Mutations at the interface of a nanobody with a serine/threonine protein kinase

The binder, a nanobody, covers a surface of strands, flanking loops and a short helical stretch on its target, a non-specific serine/threonine protein kinase from Protostomia. All structures and binding effects described here are computed, and none has been measured.

The target sequence, possibly a single domain of the kinase, is: MANLANIHAKETVISDDYKITDKVLGLGINGKVLECYHRKTWEKYALKVLRDEPKSRREVDLHLRANGCKNIVKIIDVYYHPFPKVPSILVVMEW

The starting binder sequence is: QVQLQESGGGLVQPGGSLRLSCAASGSDELPLYMGWYRQVPGKERELVATIFLGVLTAFADSARGRFTISRGNAKNTVYLQMNNLKPEDTAVYYCWSYSGIGGRTETWGQGTQVTVSS

Backbone model:
Amino acid sequence: MANLANIHAKETVISDDYKITDKVLGLGINGKVLECYHRKTWEKYALKVLRDEPKSRREVDLHLRANGCKNIVKIIDVYYHPFPKVPSILVVMEW
Amino acid sequence: QVQLQESGGGLVQPGGSLRLSCAASGSDELPLYMGWYRQVPGKERELVATIFLGVLTAFADSARGRFTISRGNAKNTVYLQMNNLKPEDTAVYYCWSYSGIGGRTETWGQGTQVTVSS
Repeated sequence: MANLANIHAKETVISDDYKITDKVLGLGINGKVLECYHRKTWEKYALKVLRDEPKSRREVDLHLRANGCKNIVKIIDVYYHPFPKVPSILVVMEW
Repeated sequence: QVQLQESGGGLVQPGGSLRLSCAASGSDELPLYMGWYRQVPGKERELVATIFLGVLTAFADSARGRFTISRGNAKNTVYLQMNNLKPEDTAVYYCWSYSGIGGRTETWGQGTQVTVSS
């Protein structure tokens, strides 16, 4: 599990756990949000795709710290994909 | 198994443009990564551009500002638009993908020759 400052992300490949569709749900300021489904339950989730950079790490860290709060979209899973030139943080959230 | 088919290579004069295409088949799911590498004989393949989940892109320094990578309307297709081509861009260009499904499969196309010469 990669340590992204104070973020303990899964290093496994997200496509093993989630089927990611190419349906863009929105254009966030720091990235796009895609539709995905958990492969075992087929529940629908939102997938935020962020380039790994300081502002993305801070955004995810702050969101995780607020994850138990009422009326905050809950983060379900975080993945880190360290591929060359496109290191990415993948955030699976409640629909 | 994902299969990749390149097209669009050829001969072009310096300063010209080419558009390479890569179609992925053999899977119902979107590859995590698609991209382009190039190889000059006697040298190792080098990264040119990648696109992750159709949304995040990255480029080698030699390509930045001159090349763009995009996803086609058929979502399993990726394009490399190469502008302001230079003789040092002459190489065999290989489409590349990484799916991660069923064992983290990396797939390469057969390559398409790009020649930049007057």

Numbering is sequential along each chain and follows no antibody scheme. Residues belong to the binder unless marked as the target's. Each variant is made from, and compared with, the best design so far, called the reference.

The binder is first modified by A to G at position 58, in CDR2, and its predicted affinity rises. A58 rests against target K85, whereas glycine only grazes target K85 and V86. Y33 gains a hydrogen bond to target H81 and contact with target V86, and Y98 reaches target V13, although F52 leaves target S88. Removing the methyl group may let the binder settle better against this target loop. This variant becomes the reference.

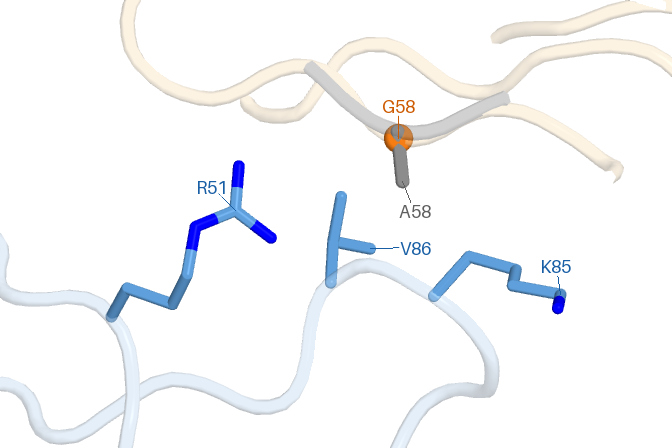
A to G at position 58, with the old residue in gray, the new in orange, and target R51, K85 and V86 in blue. Each close-up shows one of several predicted models, with close polar atoms joined by dashes; the description keeps to bonds found in a majority of the models.

The modeled complex suggests that L to I at position 30, in CDR1, leaves binding about the same. Leucine only brushes target D22 and isoleucine makes no steady contact, so little appears to be at stake. The reference is kept.

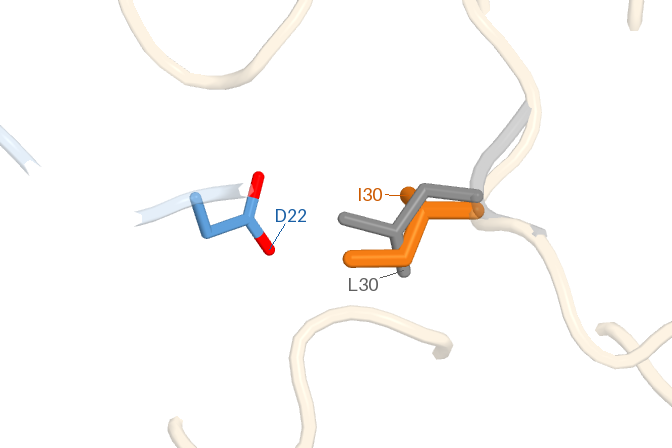
L to I at position 30, with target D22.

With Y to F at position 33 and L to Y at position 53, the binder is predicted to hold the target less firmly. F33 still meets target F83 but lacks the hydroxyl for bonding to target H81, and it loses target V86. In CDR2, L53 lies against target I20 and L34, whereas the larger tyrosine only skims the latter. T50, W96 and Y98 also lose contacts. Either mutation could be responsible, and neither is retained.

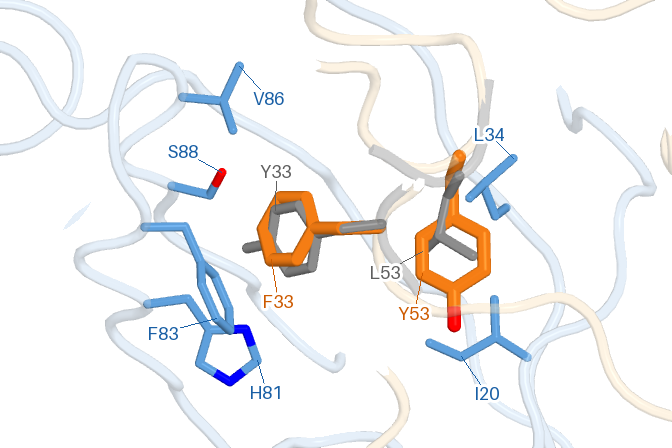
Y to F at position 33 and L to Y at position 53, with target I20, L34, H81, F83 and V86.

For G to A at position 102 with G to R at position 103, predicted affinity is essentially flat. Neither CDR3 position has a steady target contact before or after, and the reference stands.

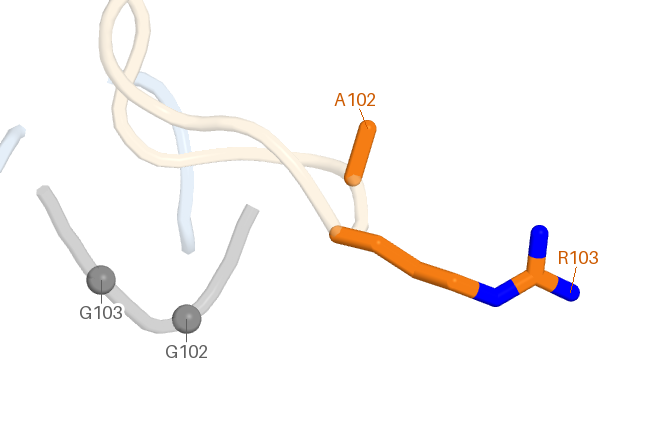
G to A at position 102 and G to R at position 103, with the old binder laid onto the new pose.

When L to H at position 56 and F to V at position 59 are introduced in CDR2, predicted affinity falls. H56 keeps leucine's contacts with target V49 and R51, adds target L50 and V86, and hydrogen-bonds to the backbone of target V49. Position 59 stays marginal to target K85. Elsewhere F52 and R71 gain contacts, while Y33 loses its bond to target H81 and Y98 leaves target V13. Partly burying a polar ring may cost more than the gains repay, though the mutations are not separated. Both are dropped.

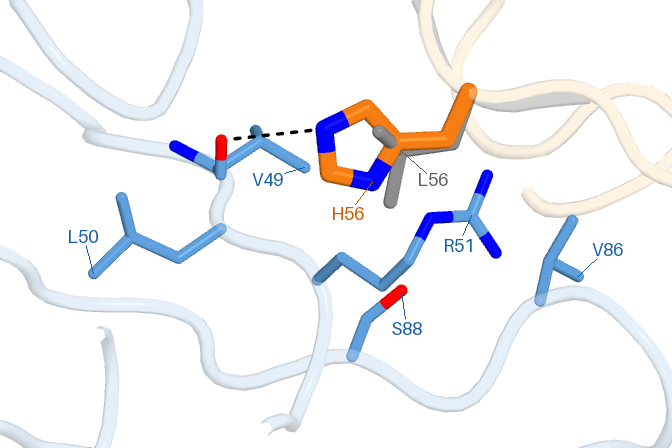
L to H at position 56, with target V49, L50, R51 and V86.

Modeling suggests that L to I at position 32, in CDR1, makes little difference to binding. Isoleucine keeps target S15 but loses target I14, and T50 parts from target V86. These losses appear tolerable, and the reference is unchanged.

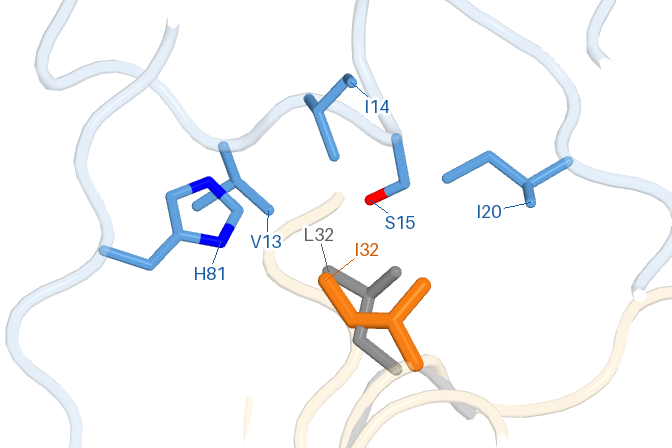
L to I at position 32, with target V13, I14 and S15.

With F to L at position 52 and G to R at position 102, the binder is expected to grip the target more firmly. In CDR2, F52 presses against target strand residues V49 and L90, which the smaller leucine touches only lightly. R102 makes a new backbone hydrogen bond to target D16, whose charge may also suit arginine. R71 gains a salt bridge to target D22, while L32 loosens from target S15 and Y33 loses its bond to target H81. This comparison cannot divide the credit, and both mutations enter the reference.

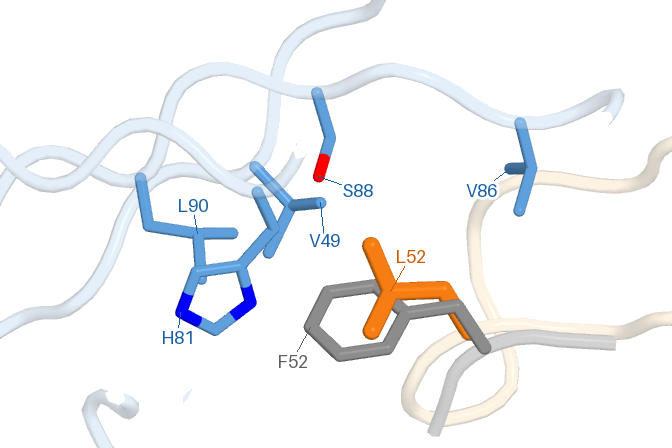
F to L at position 52, with target V49, V86, S88 and L90.

For G to D at position 58, predicted affinity is down. Aspartate contacts target K85, but the salt bridge from framework D61 to that lysine disappears, as does the contact of T50 with target V86. As with alanine, a side chain here may disturb the fit, even one of complementary charge. Glycine stays.

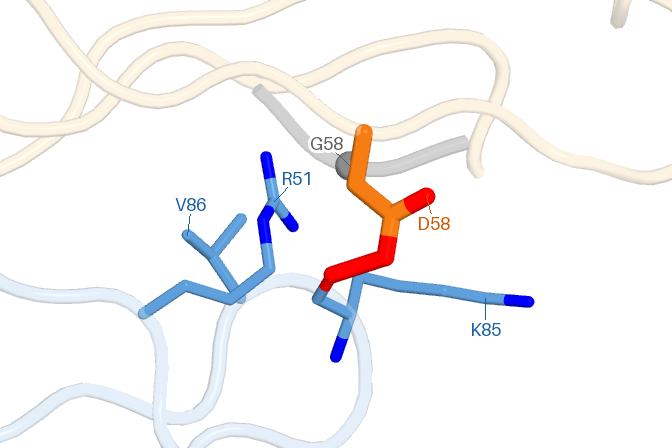
G to D at position 58, with target R51, K85 and V86.

The binder is next modified by L to I at position 52 and G to L at position 100, and its predicted affinity falls sharply. I52 settles against target V86 and L100, in CDR3, against target V13, where both predecessors made only glancing contact. Y33 regains target H81 and L53 reaches target L90, but Y33 and T50 lose target V86, and L30 loses target D22. The β-branched isoleucine may displace its neighbors, or CDR3 may need the flexibility of glycine. Neither mutation is kept.

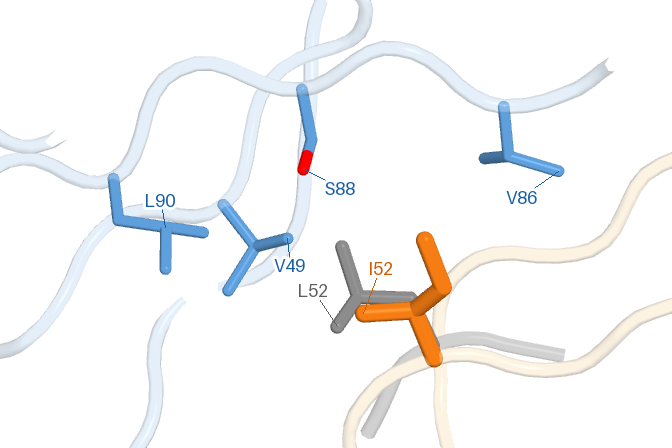
L to I at position 52, with target V49, V86, S88 and L90.

The modeled complex suggests that D to W at position 28 with L to E at position 56 loosens binding. Position 28, in CDR1, has no steady contact in either form. E56 forms salt bridges with target K32 and R51 and keeps target V49, but gives up target V86, while I101 loses target S15. As with histidine, polar bonds may not compensate for the loss of leucine, although an effect of the tryptophan cannot be excluded. The reference stands.

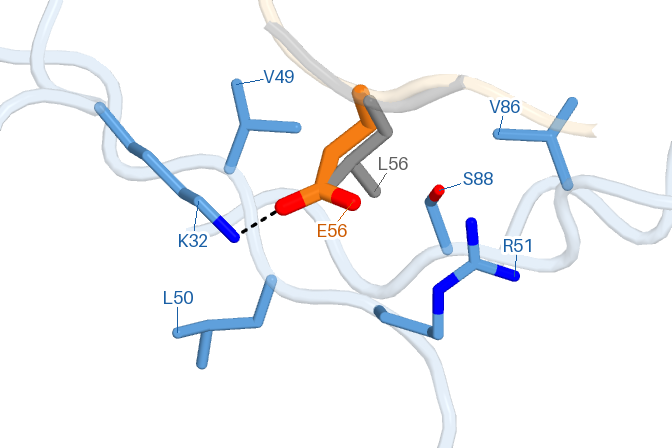
L to E at position 56, with target K32, V49, R51 and V86.

With L to I at position 32 and L to F at position 52, the binder has a weaker predicted hold. Light contacts become closer ones, I32 with target S15 and F52 with target V49 and L90. However, L30 loses target D22, T50 loses target V86, and D61 loses its bridge to target K85. The earlier neutrality of I32 points toward phenylalanine as the cause. Both leucines remain.

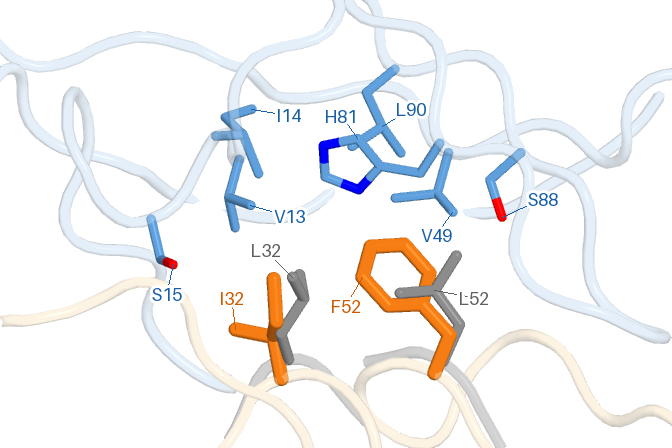
L to I at position 32 and L to F at position 52, with target S15, V49 and L90.

For Y to D at position 33 with G to L at position 58, predicted affinity is far lower. The binder cannot be placed reliably on the target, so its new contacts are unknown. Plausible causes are the loss of the ring that covers target F83 and V86 and the added bulk beside target K85. The variant is discarded.

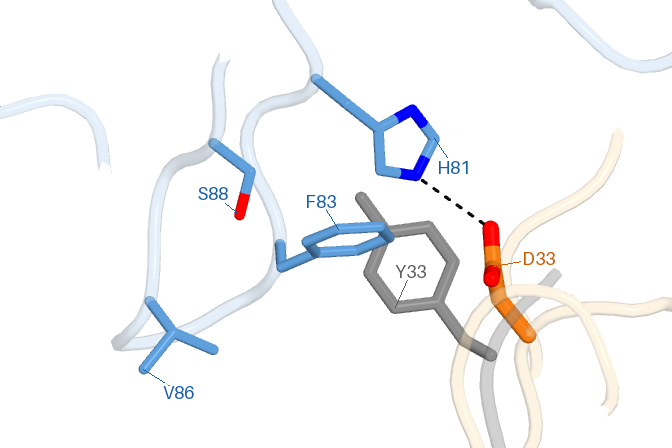
Y to D at position 33, with target H81, F83 and V86.

When CDR2 receives G to Q at position 54 and T to P at position 57, predicted affinity rises. Position 54 still has no steady contact, and P57 preserves threonine's backbone hydrogen bond to target R51. Framework R71 gains a hydrogen bond to the backbone of target D22. The local contacts do not explain the improvement, though proline may stiffen the loop in a useful shape. Both mutations join the reference.

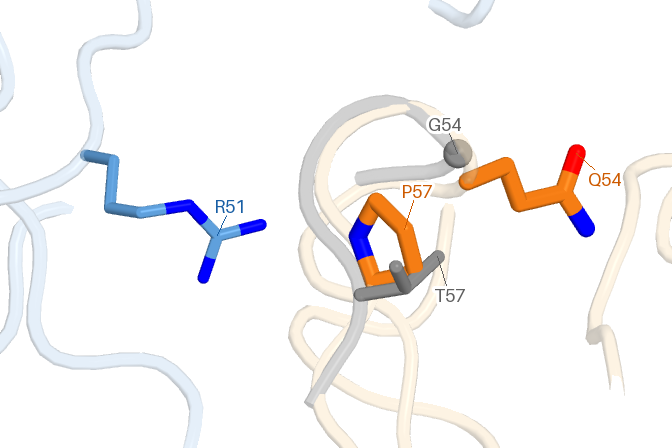
G to Q at position 54 and T to P at position 57, with target R51.

Modeling suggests that L to I at position 30 with S to R at position 99 leaves binding much as it is. I30 keeps target D22 and adds target T21, and position 99, previously unengaged, bonds through its backbone to target S15. L32 trades target H81 for target I14, and Q54 replaces R71 in bonding to the backbone of target D22. These exchanges may cancel, and the reference is kept.

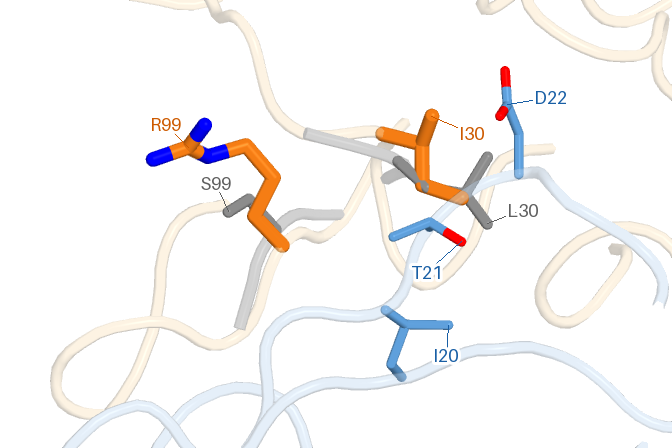
L to I at position 30 and S to R at position 99, with target I20, T21 and D22.

With T to W at position 50 and R to Y at position 104, the binder is predicted to hold the target far less firmly. In CDR2, T50 sits against target F83 and V86, whereas tryptophan meets target K85 and V86. Crowding may explain why Y33 and L56 lose target V86 and D61 loses its bridge to target K85. In CDR3, tyrosine exchanges arginine's salt bridge with target D16 for contact with target V13. Either change could be costly, and neither is kept.

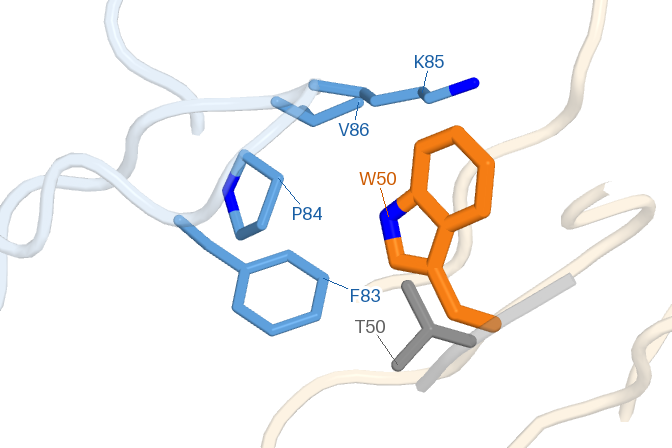
T to W at position 50, with target F83, P84, K85 and V86.

For L to F at position 52 alone, predicted affinity is sharply down. Leucine rests on target V49, while phenylalanine also reaches target H81, V86, S88 and L90. The wider contact may reflect a ring too large for this site. The comparison isolates a preference for leucine in this background, and L52 stays.

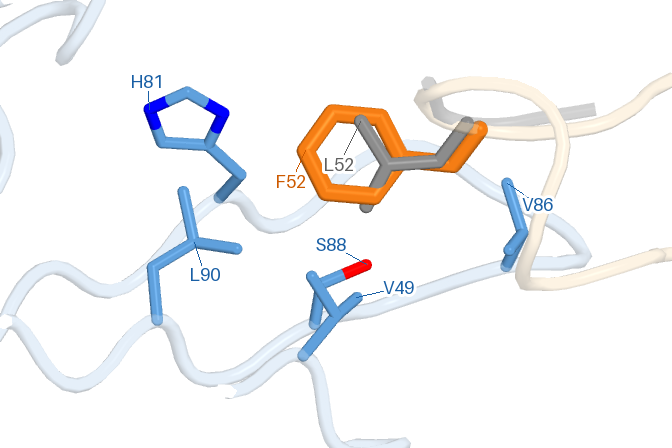
L to F at position 52, with target V49, H81, V86, S88 and L90.

The best design overall, predicted to bind far better than the start, carries F to L at position 52, G to Q at position 54, T to P at position 57, A to G at position 58 and G to R at position 102. Its sequence is: QVQLQESGGGLVQPGGSLRLSCAASGSDELPLYMGWYRQVPGKERELVATILLQVLPGFADSARGRFTISRGNAKNTVYLQMNNLKPEDTAVYYCWSYSGIRGRTETWGQGTQVTVSS

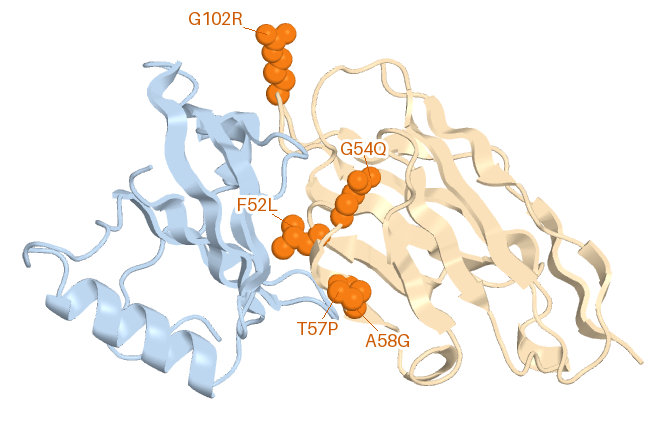
The final complex, with the target in pale blue, the binder in pale orange and the side chains that differ from the start as orange spheres.

The predictions favor aliphatic CDR2 side chains, L52, L53, V55 and L56, over the target strands bearing I20, L34 and V49. Y33, T50 and W96 cover the target loop around F83 and V86, with an aromatic ring at position 33 and a compact residue at position 50. Around this center, E29, D61 and R104 form salt bridges with target R39, K85 and D16, respectively. Leucine at position 52 and glycine at position 58 have direct support from single mutations, whereas Q54, P57 and R102 are supported only in combination. Positions 30 and 32 accept leucine or isoleucine.

The predictions disfavor phenylalanine at position 52 and side chains at position 58. Less certainly, because the evidence comes from paired mutations, they disfavor polar residues at position 56, large rings at positions 50 and 53, and replacement of Y33, G100 or R104. On this surface, added contacts alone do not ensure better predicted binding, and modest side chains that leave neighboring interactions intact tend to fare best.